Designing a minibinder for dTDP-4-dehydrorhamnose 3,5-epimerase

The target is bacterial dTDP-4-dehydrorhamnose 3,5-epimerase: MIDGVEVRELTLFTDERGLFSEIIRGSDSFFKDSFAQLSYSMSFAGVAKAWHLHERQTDWMCVLVGDIKLGLYDYREGSATKGELMEVFMGETLGRKVVKIPPGIAHGYRIVNGPMHIIYVTDREYDPSDELRIPHDDPEIGYDWTVPSEIK

The starting binder is: SDDDEDKFEFLAEIIALIWGFIAELEKGDEDPKELAEKFKKQLEDAFKNNKFGKKNGKRKLKVDPDYTKDGGKPSIEITITLSYDKDN

Predicted starting complex, target first:
């Protein structure tokens, strides 16, 4: 829906170790040419983190354990999808996915099933000047993180 | 590129260590703060000994554990940052 956001579903192998192969597969052009930095976080159920916005950085997010509701909002001036909101349900039970979030897309998540372990891979080195924070209750976005959404 | 392949192989090593850390957390046998410090040392050792970590002298590994209690529920945030700064 939002222009430039990509969702790739991961294939599970016969055991949990197969997930390592799918995440790090070197021949996957989706991932190979952009890596500059990896970050890892663990949080418990009920925690929400929103909104984060980068003007230059692209993020690739993958939930390793647990499940989240990921919210995305297109803040980009001049975008054909400016003002669009989308939700992605992802994780070990809701569907293993890698989500690409281009610059200008505000993003955040609420933990649905915890404890939740997530990795972020980025195409740029950490730059605190490119870490924009928007209040979770921003009236332009109009998204209520406290209201449960239907699981899809 | 050979440099991109070295980055990818180190990424694979980091992810394997993350899975090992997750497994130790789920056992519940150790203090999570102490386990996070052990994990940090494992990452630092892997970085020193890996081709990617040795090249160019400008690569950096930063591991920042942050353990908090919010409303009585512990939250563990371990930010693992691998920086690659060829332009500076």
């Amino acid at each position: 829906m939002i222009d430039g956001v990509e969702v790739r579903e991961l294939t599970l192998f016969t055991d949990e170790r197969g997930l390592f192969s799918e995440i790090i597969r070197g021949s996957d052009s989706f991932f190979k040419d952009s890596f500059a930095q990896l970050s890892y976080s663990m949080s418990f159920a009920g925690v929400a983190k929103a909104w984060h916005l980068h003007e230059r950085q692209t993020d690739w997010m993958c939930v390793l354990v647990g499940d989240i509701k990921l919210g995305l909002y297109d803040y980009r001036e001049g975008s054909a999808t400016k003002g669009e909101l989308m939700e992605v349900f992802m994780g070990e039970t809701l569907g293993r996915k890698v989500v690409k979030i281009p610059p200008g897309i505000a993003h955040g998540y609420r933990i649905v099933n915890g404890p939740m372990h997530i990795i972020y891979v980025t195409d740029r080195e950490y730059d605190p000047s490119d870490e924009l924070r928007i209040p979770h209750d921003d009236p332009e976005i109009g998204y209520d993180w406290t209201v449960p959404s239907e699981i899809k | 590129s050979d440099d991109d392949e070295d980055k990818f192989e180190f990424l694979a090593e980091i992810i394997a260590l993350i899975w090992g850390f997750i497994a130790e957390l789920e056992k519940g046998d150790e203090d999570p703060k102490e386990l996070a410090e052990k994990f940090k040392k494992q990452l630092e050792d892997a970085f020193k000994n890996n081709k990617f970590g040795k090249k160019n002298g400008k690569r950096k590994l930063k591991v920042d554990p942050d353990y908090t209690k919010d409303g009585g529920k512990p939250s563990i945030e371990i930010t693992i940052t691998l920086s690659y700064d060829k332009d500076n």

All structures and binding effects described here are computed, not measured.

1. Q: What do Phe8→Asn, Ala12→Leu and Leu82→Pro do to the starting binder?
A: Predicted binding is greatly improved. In the binder's first helix, Asn8 trades packing on target Arg25 and Phe31 for contact with Ile24 and a hydrogen bond to the Asp33 backbone. Leu12 reaches target Phe20, Ser21 and Ile24, where alanine had no steady contact, plausibly burying a greasy patch. Pro82, in the second strand, keeps its contact with target Phe35, and binder Glu9 gains a salt bridge to target Arg25. Credit cannot be divided among the three. This variant becomes the template, the best design so far, on which further mutations are made.

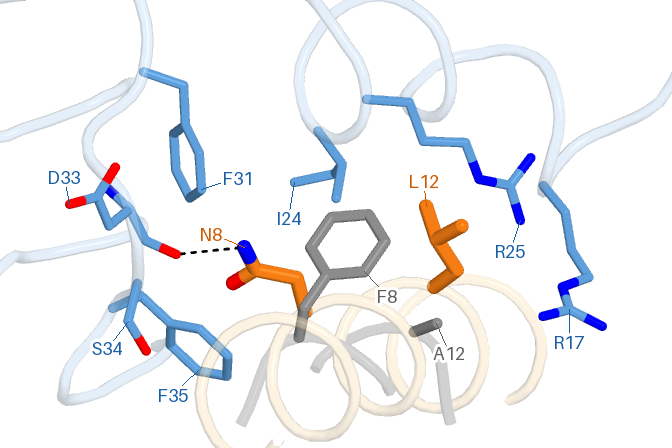
Phe8→Asn and Ala12→Leu near target Ile24, Arg25 and Asp33, with old side chains gray, new ones orange and target residues blue. In every panel, a dashed line is a polar contact in that particular model; the discussion ignores those that don't recur across predictions.

2. Q: How does the template respond to Asn8→Ile, Glu13→Gln, Lys73→Arg and Thr81→Asp?
A: The variant is far inferior by the score, and its placement is uncertain. Isoleucine cannot make Asn8's side-chain hydrogen bond, and Asp81 would bring a negative charge to where threonine touches target Glu125. Either could matter.

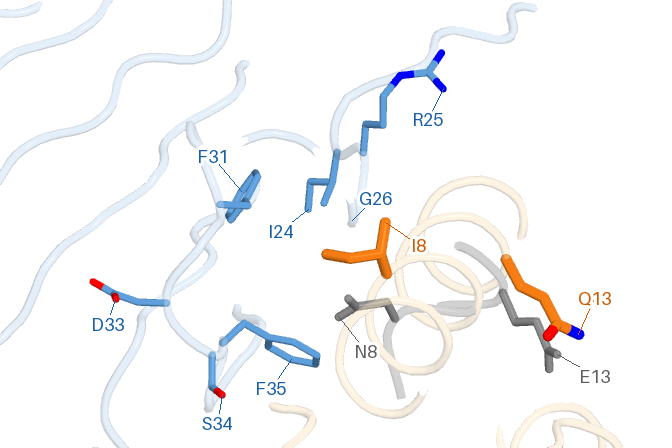
Asn8→Ile and Glu13→Gln, with target Ile24, Arg25 and Asp33.

3. Q: What happens with Phe21→Val, Ile22→Val and Pro82→Arg?
A: Predicted binding is sharply reduced, and no reliable complex emerges. In the template, helix residues Phe21 and Ile22 both rest on target Tyr40, with Ile22 also reaching Leu64, Val65 and His117. Two valines probably cover less of this surface, while Arg82 would put a charge beside target Phe35.

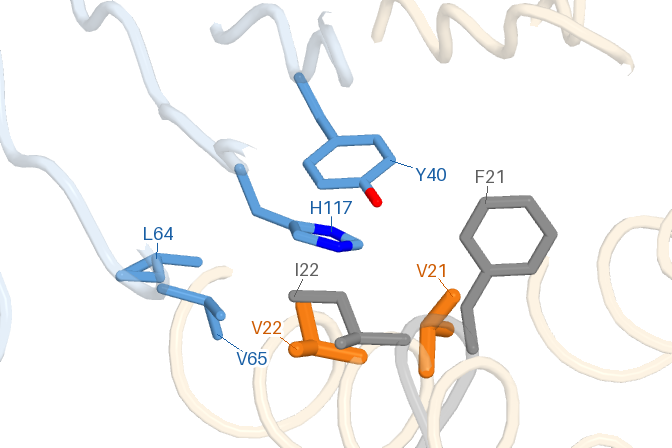
Ile22→Val and Phe21→Val, with target Tyr40, Leu64, Val65 and His117.

4. Q: And Asn8→Phe, Trp19→Leu and Ile76→Leu?
A: The set is predicted to be very damaging. Phe8 returns to target Phe31 without the hydrogen bond to Asp33. Leu19 touches target Phe20 and Leu64, whereas the broader tryptophan spanned Glu16, Leu19 and Leu64. On the strand, Leu76 preserves the backbone bond to target Met42 but packs against Tyr40 instead.

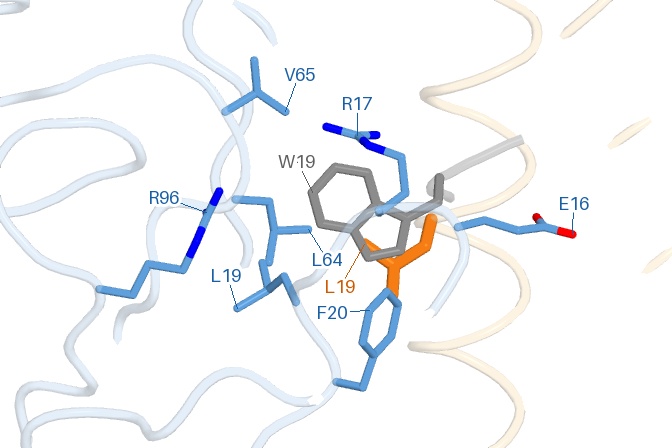
Trp19→Leu, with target Glu16, Leu19, Phe20 and Leu64.

5. Q: What is the effect of Ala16→Val, Leu25→Glu and Glu77→Asp?
A: The variant underperforms badly in silico. Asp77 gains a hydrogen bond to target Ser41 and a salt bridge to Lys49, but the helix loosens. Val16 only grazes target Phe20 where alanine rested on Arg17, Glu25 loses leucine's faint contacts, and binder Lys7 and Asn8 lose their bonds to the target backbone.

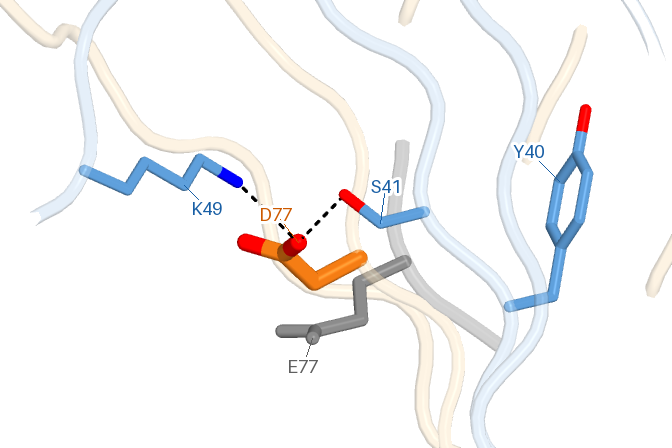
Glu77→Asp, with target Tyr40, Ser41 and Lys49.

6. Q: How do Leu11→Pro, Leu12→Val and Ile22→Val fare?
A: Predicted binding falls steeply, with no dependable binding geometry. Binder Leu11 normally nestles among target Ile24, Phe35, Leu38 and Val121. Proline there is likely to distort the helix, and the valines shorten two other hydrophobic contacts.

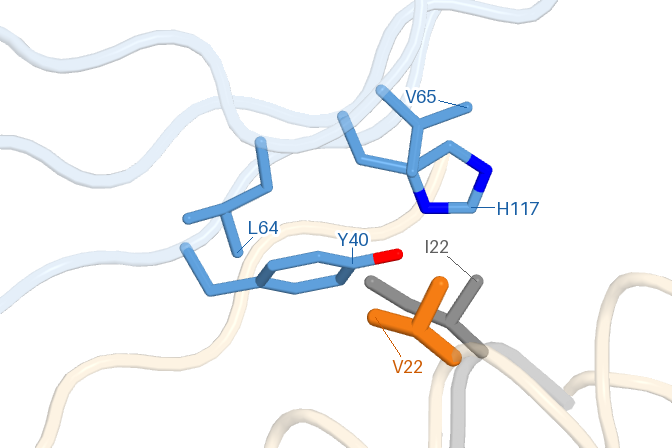
Ile22→Val, with target Tyr40, Leu64, Val65 and His117.

7. Q: What follows from Asn8→Lys, Ile14→Met, Ile15→Asn and Glu77→Gln?
A: By the score, the result is much inferior. Lys8 merely brushes target Phe31, and Met14 moves from target Leu38 to Phe20. Asn15 bonds to the target's Glu16 backbone but gives up isoleucine's contact with Ile119, probably a poor exchange in so nonpolar a spot. Gln77 stays marginal.

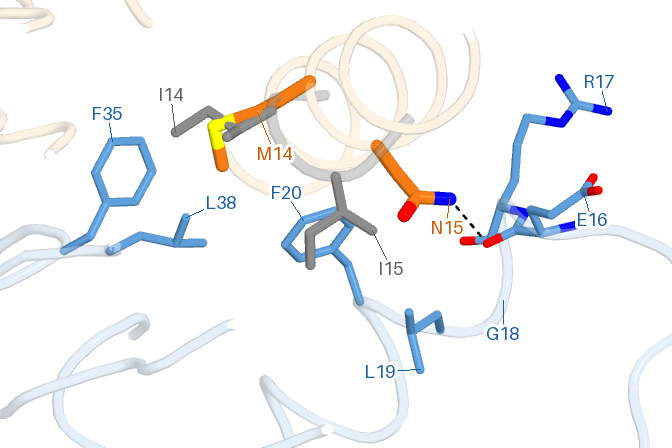
Ile15→Asn and Ile14→Met, with target Glu16, Phe20 and Leu38.

8. Q: What about Asp4→Tyr, Glu9→Lys, Pro74→Tyr and Glu77→Asn?
A: Together they are predicted to be strongly damaging. Tyr4 leaves target Asp33 and Ser34, and Lys9 loses the salt bridge to target Arg25, which it may now repel. The strand's gains, Tyr74 against target Met42 and Phe44 and Asn77 bonded to Ser41, apparently do not compensate.

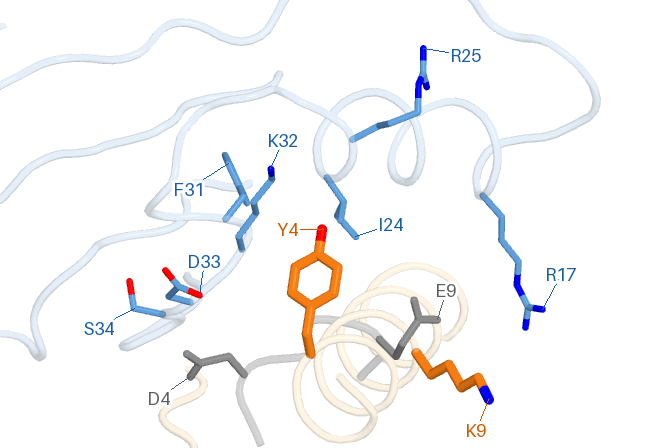
Asp4→Tyr and Glu9→Lys, with target Arg25, Asp33 and Ser34.

9. Q: What do Glu9→Asp, Leu11→Lys, Ile15→Thr and Trp19→Phe bring?
A: Predicted binding is greatly reduced, and the binder cannot be placed with confidence. Lys11 would carry a charge into a hydrophobic pocket, and Thr15 a hydroxyl toward target Phe20 and Ile119. Both look costly, though the shorter side chains at binder positions 9 and 19 may contribute.

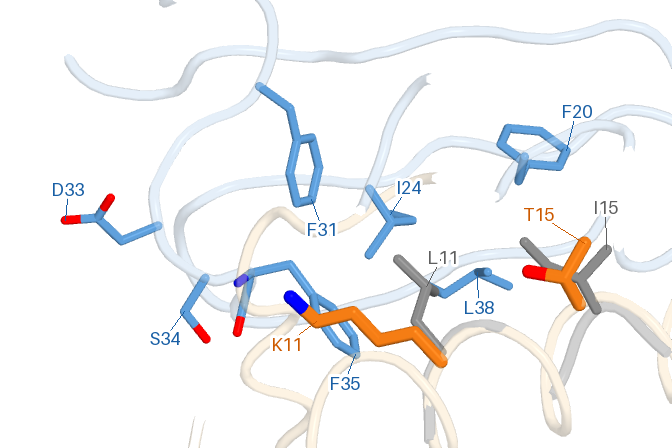
Leu11→Lys and Ile15→Thr, with the variant overlaid on the template's pose near target Phe20, Ile24, Phe35 and Leu38.

10. Q: How does the binder take Leu11→Tyr, Ile76→Phe and Ile80→Val?
A: It underperforms heavily in silico, with no trustworthy pose. Aromatic rings may be too bulky for Leu11's pocket or for Ile76's place against target Met42. Ile80 pairs with target Leu38 through its backbone, which valine could in principle also do.

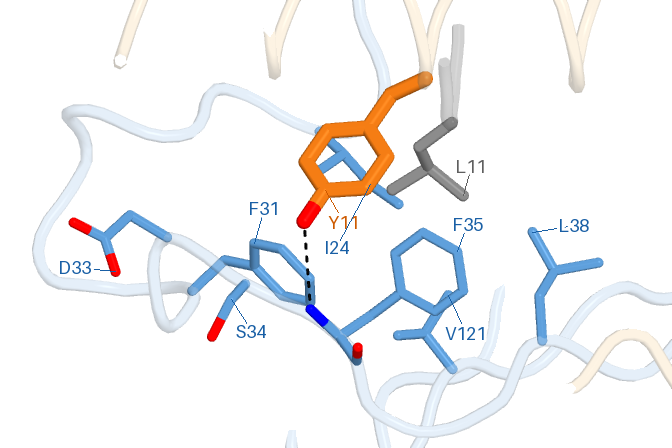
Leu11→Tyr, with target Ile24, Phe35, Leu38 and Val121.

11. Q: What comes of Leu12→Arg, Ile14→Arg, Ile78→Lys and Thr81→Leu?
A: The combination is predicted to be severely damaging and leaves the docking in doubt. Three positive charges replace side chains that lay against target Phe20, Leu38 and Tyr40, and burying them would be expensive. Leu81 also lacks the hydroxyl with which threonine can bond to target Gln37.

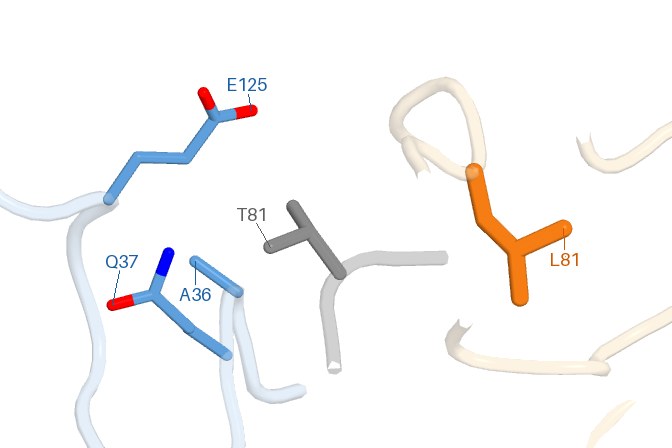
Thr81→Leu, with the variant overlaid on the template's pose near target Ala36, Gln37 and Glu125.

12. Q: And Asn8→Tyr, Leu12→Met, Asp70→Ala and Lys73→Leu?
A: This variant is far inferior by the score. Tyr8 finds a new hydrogen bond, to the backbone of target Ile24, and Leu73 stays on target Phe44. However, Met12 keeps only target Phe20, and Ala70, in the first strand, forfeits a hydrogen bond to target Ser43 and a salt bridge to Lys49. The binder's Glu9 salt bridge also disappears.

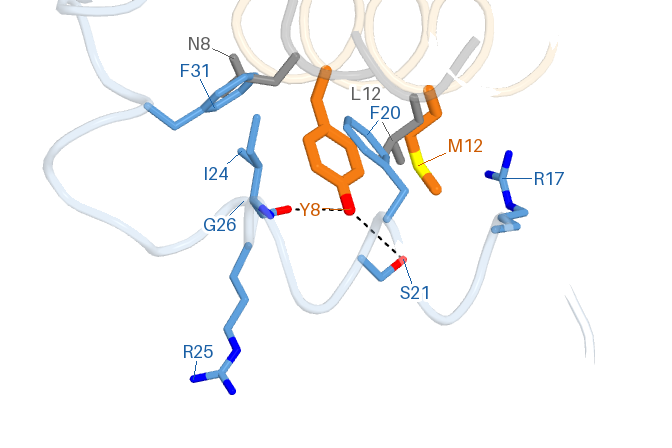
Asn8→Tyr and Leu12→Met, with target Phe20, Ser21, Ile24 and Phe31.

13. Q: What happens with Leu12→Phe, Ile15→Leu and Glu77→Asp?
A: Predicted binding is reduced, though less drastically. Phe12 holds target Phe20 and Ile24 but swaps Ser21 for Arg17. Leu15 keeps target Phe20 and exchanges Ile119 for Ile23 and Ile24, while Asp77 bonds to target Ser41. Staying large and hydrophobic may limit the harm, but binder Asp4 loses its contacts.

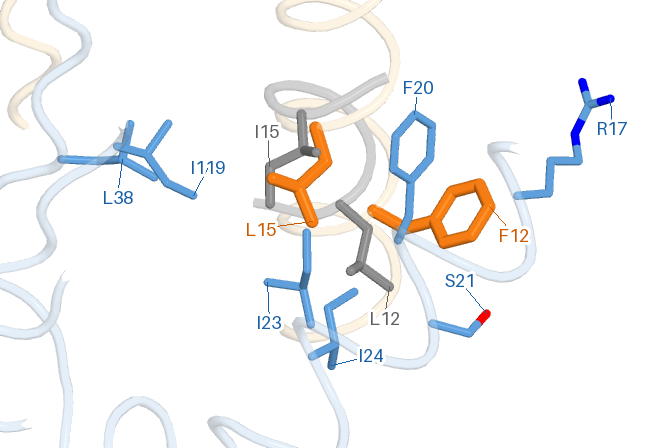
Leu12→Phe and Ile15→Leu, with target Arg17, Phe20, Ile23, Ile24 and Ile119.

14. Q: What is the effect of Glu13→Ala, Ile18→Leu, Pro74→Met and Thr79→Val?
A: The variant outperforms the template in silico and replaces it. Leu18 keeps target Tyr40 and reaches Leu64 in place of Leu38 and Ile119. Ala13 drops a faint contact with target Arg17, Met74 still only skims target Met42 and Phe44, and Val79 rests on target Gln37 as threonine did. These contacts do not explain the gain. Alanine and leucine suit helices and valine suits strands, so a steadier fold is one possibility.

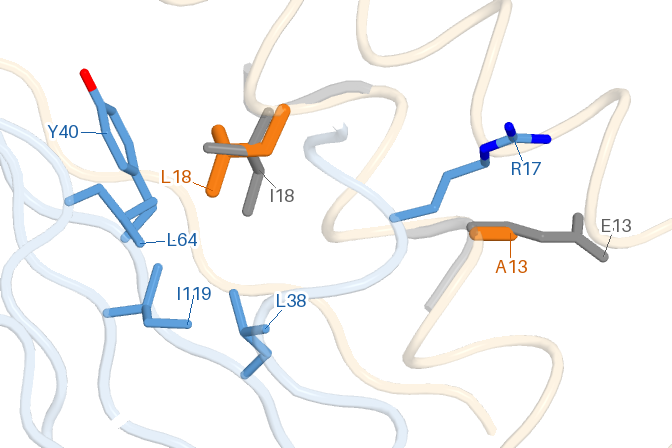
Ile18→Leu and Glu13→Ala, with target Arg17, Leu38, Tyr40, Leu64 and Ile119.

15. Q: How do Glu26→Lys, Glu77→Tyr and Ile80→Thr affect this template?
A: Predicted binding is much reduced, and the binder shifts position. Lys26 touches target Val65 instead of hydrogen-bonding to His117, and Tyr77 settles on target Ser39. Thr80 contacts target Phe35 and pairs with the backbone of Ala36 rather than Leu38, suggesting that the strand pairing has been disturbed.

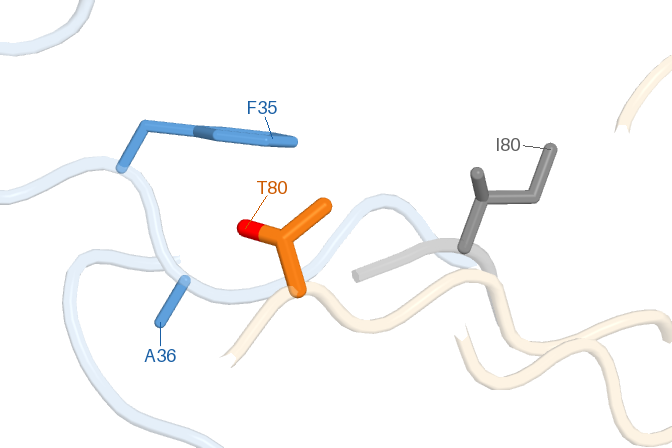
Ile80→Thr, with the old binder overlaid on the new pose near target Phe35 and Ala36.

16. Q: What about Leu11→Ala, Ile15→Val and Ala16→Leu?
A: They are predicted to be highly damaging. Ala11 touches only target Phe31, abandoning Ile24, Phe35 and Val121. Val15 keeps target Phe20 but falls short of Ile119, and Leu16 loses target Arg17. The smaller side chains at 11 and 15 probably leave the hydrophobic surface underfilled.

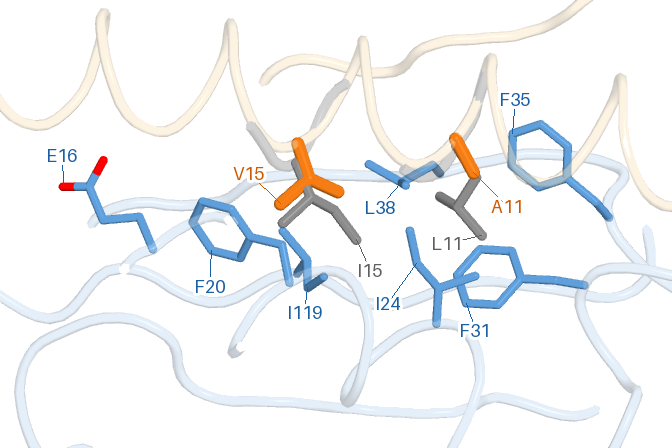
Leu11→Ala and Ile15→Val, with target Phe20, Ile24, Phe31, Phe35 and Ile119.

17. Q: How do Glu9→Tyr, Trp19→Val and Pro82→Leu fare?
A: The variant underperforms by a wide margin in silico. Tyr9 loses the salt bridge to target Arg25, and the small Val19 keeps target Glu16 but not Leu64. Leu82 stays on target Phe35 and adds a backbone bond to Ala36, which proline cannot donate, but this seems insufficient to offset the helix's losses.

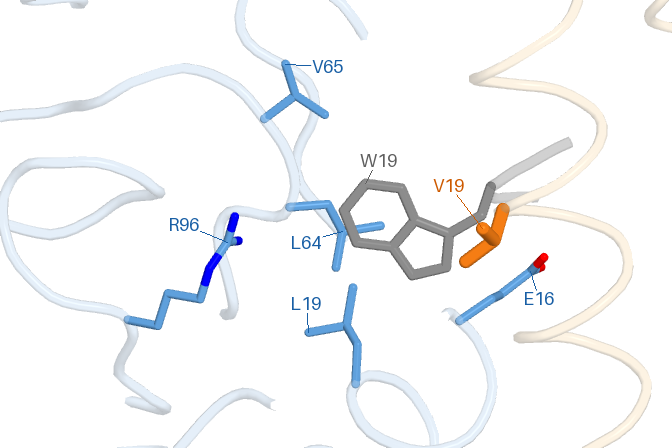
Trp19→Val, with target Glu16, Leu19 and Leu64.

18. Q: What do Leu12→Glu, Lys73→Pro and Ile76→Glu do?
A: Predicted binding is sharply reduced, with no convincing arrangement of the two proteins. The glutamates would put charges where leucine covered target Phe20 and Ile24 and isoleucine covered Met42. Pro73 may also strain the strand beside target Phe44.

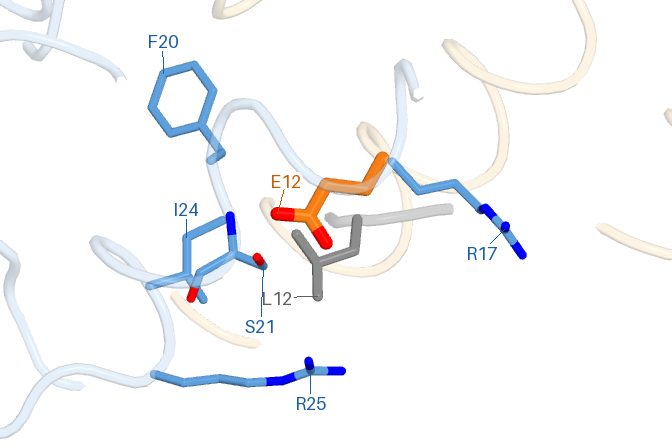
Leu12→Glu, with the variant overlaid on the template's pose near target Phe20, Ser21 and Ile24.

The best design overall is variant 14, which carries Phe8→Asn, Ala12→Leu, Leu82→Pro, Glu13→Ala, Ile18→Leu, Pro74→Met and Thr79→Val. It is far superior to the starting binder by the score, and its interface is predicted with confidence.

Its sequence is: SDDDEDKNEFLLAIIALLWGFIAELEKGDEDPKELAEKFKKQLEDAFKNNKFGKKNGKRKLKVDPDYTKDGGKMSIEIVITPSYDKDN

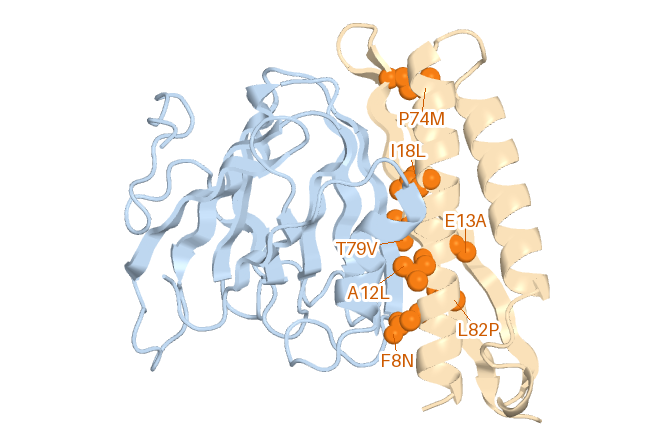
The final complex, with the target pale blue, the binder pale orange and side chains that differ from the start as orange spheres.

Q: What does this target want from a binder?
A: Every variant combines several mutations, so preferences at single positions are inferences. The predictions favor a helix with a well-fitted hydrophobic face. Binder Leu11, Leu12 and Ile15 cover target Phe20, Ile24, Phe35, Ile119 and Val121, with binder Ile14 on target Leu38. Further along, binder Leu18, Trp19, Phe21 and Ile22 cover the area around target Tyr40 and Leu64. Polar partners are favored at the rim: binder Asn8 for the target's Asp33 backbone, Glu9 for target Arg25 and Glu26 for target His117.

The predictions also favor a strand in which binder Ile76, Ile78 and Ile80 pair backbone to backbone with target Met42, Tyr40 and Leu38, followed by binder Thr81 bonding to target Gln37. They argue against charges or smaller side chains on the hydrophobic face, proline in the middle of the helix, aromatic rings at binder positions 11 and 76, and extra strand contacts that come at the expense of the helix's fit.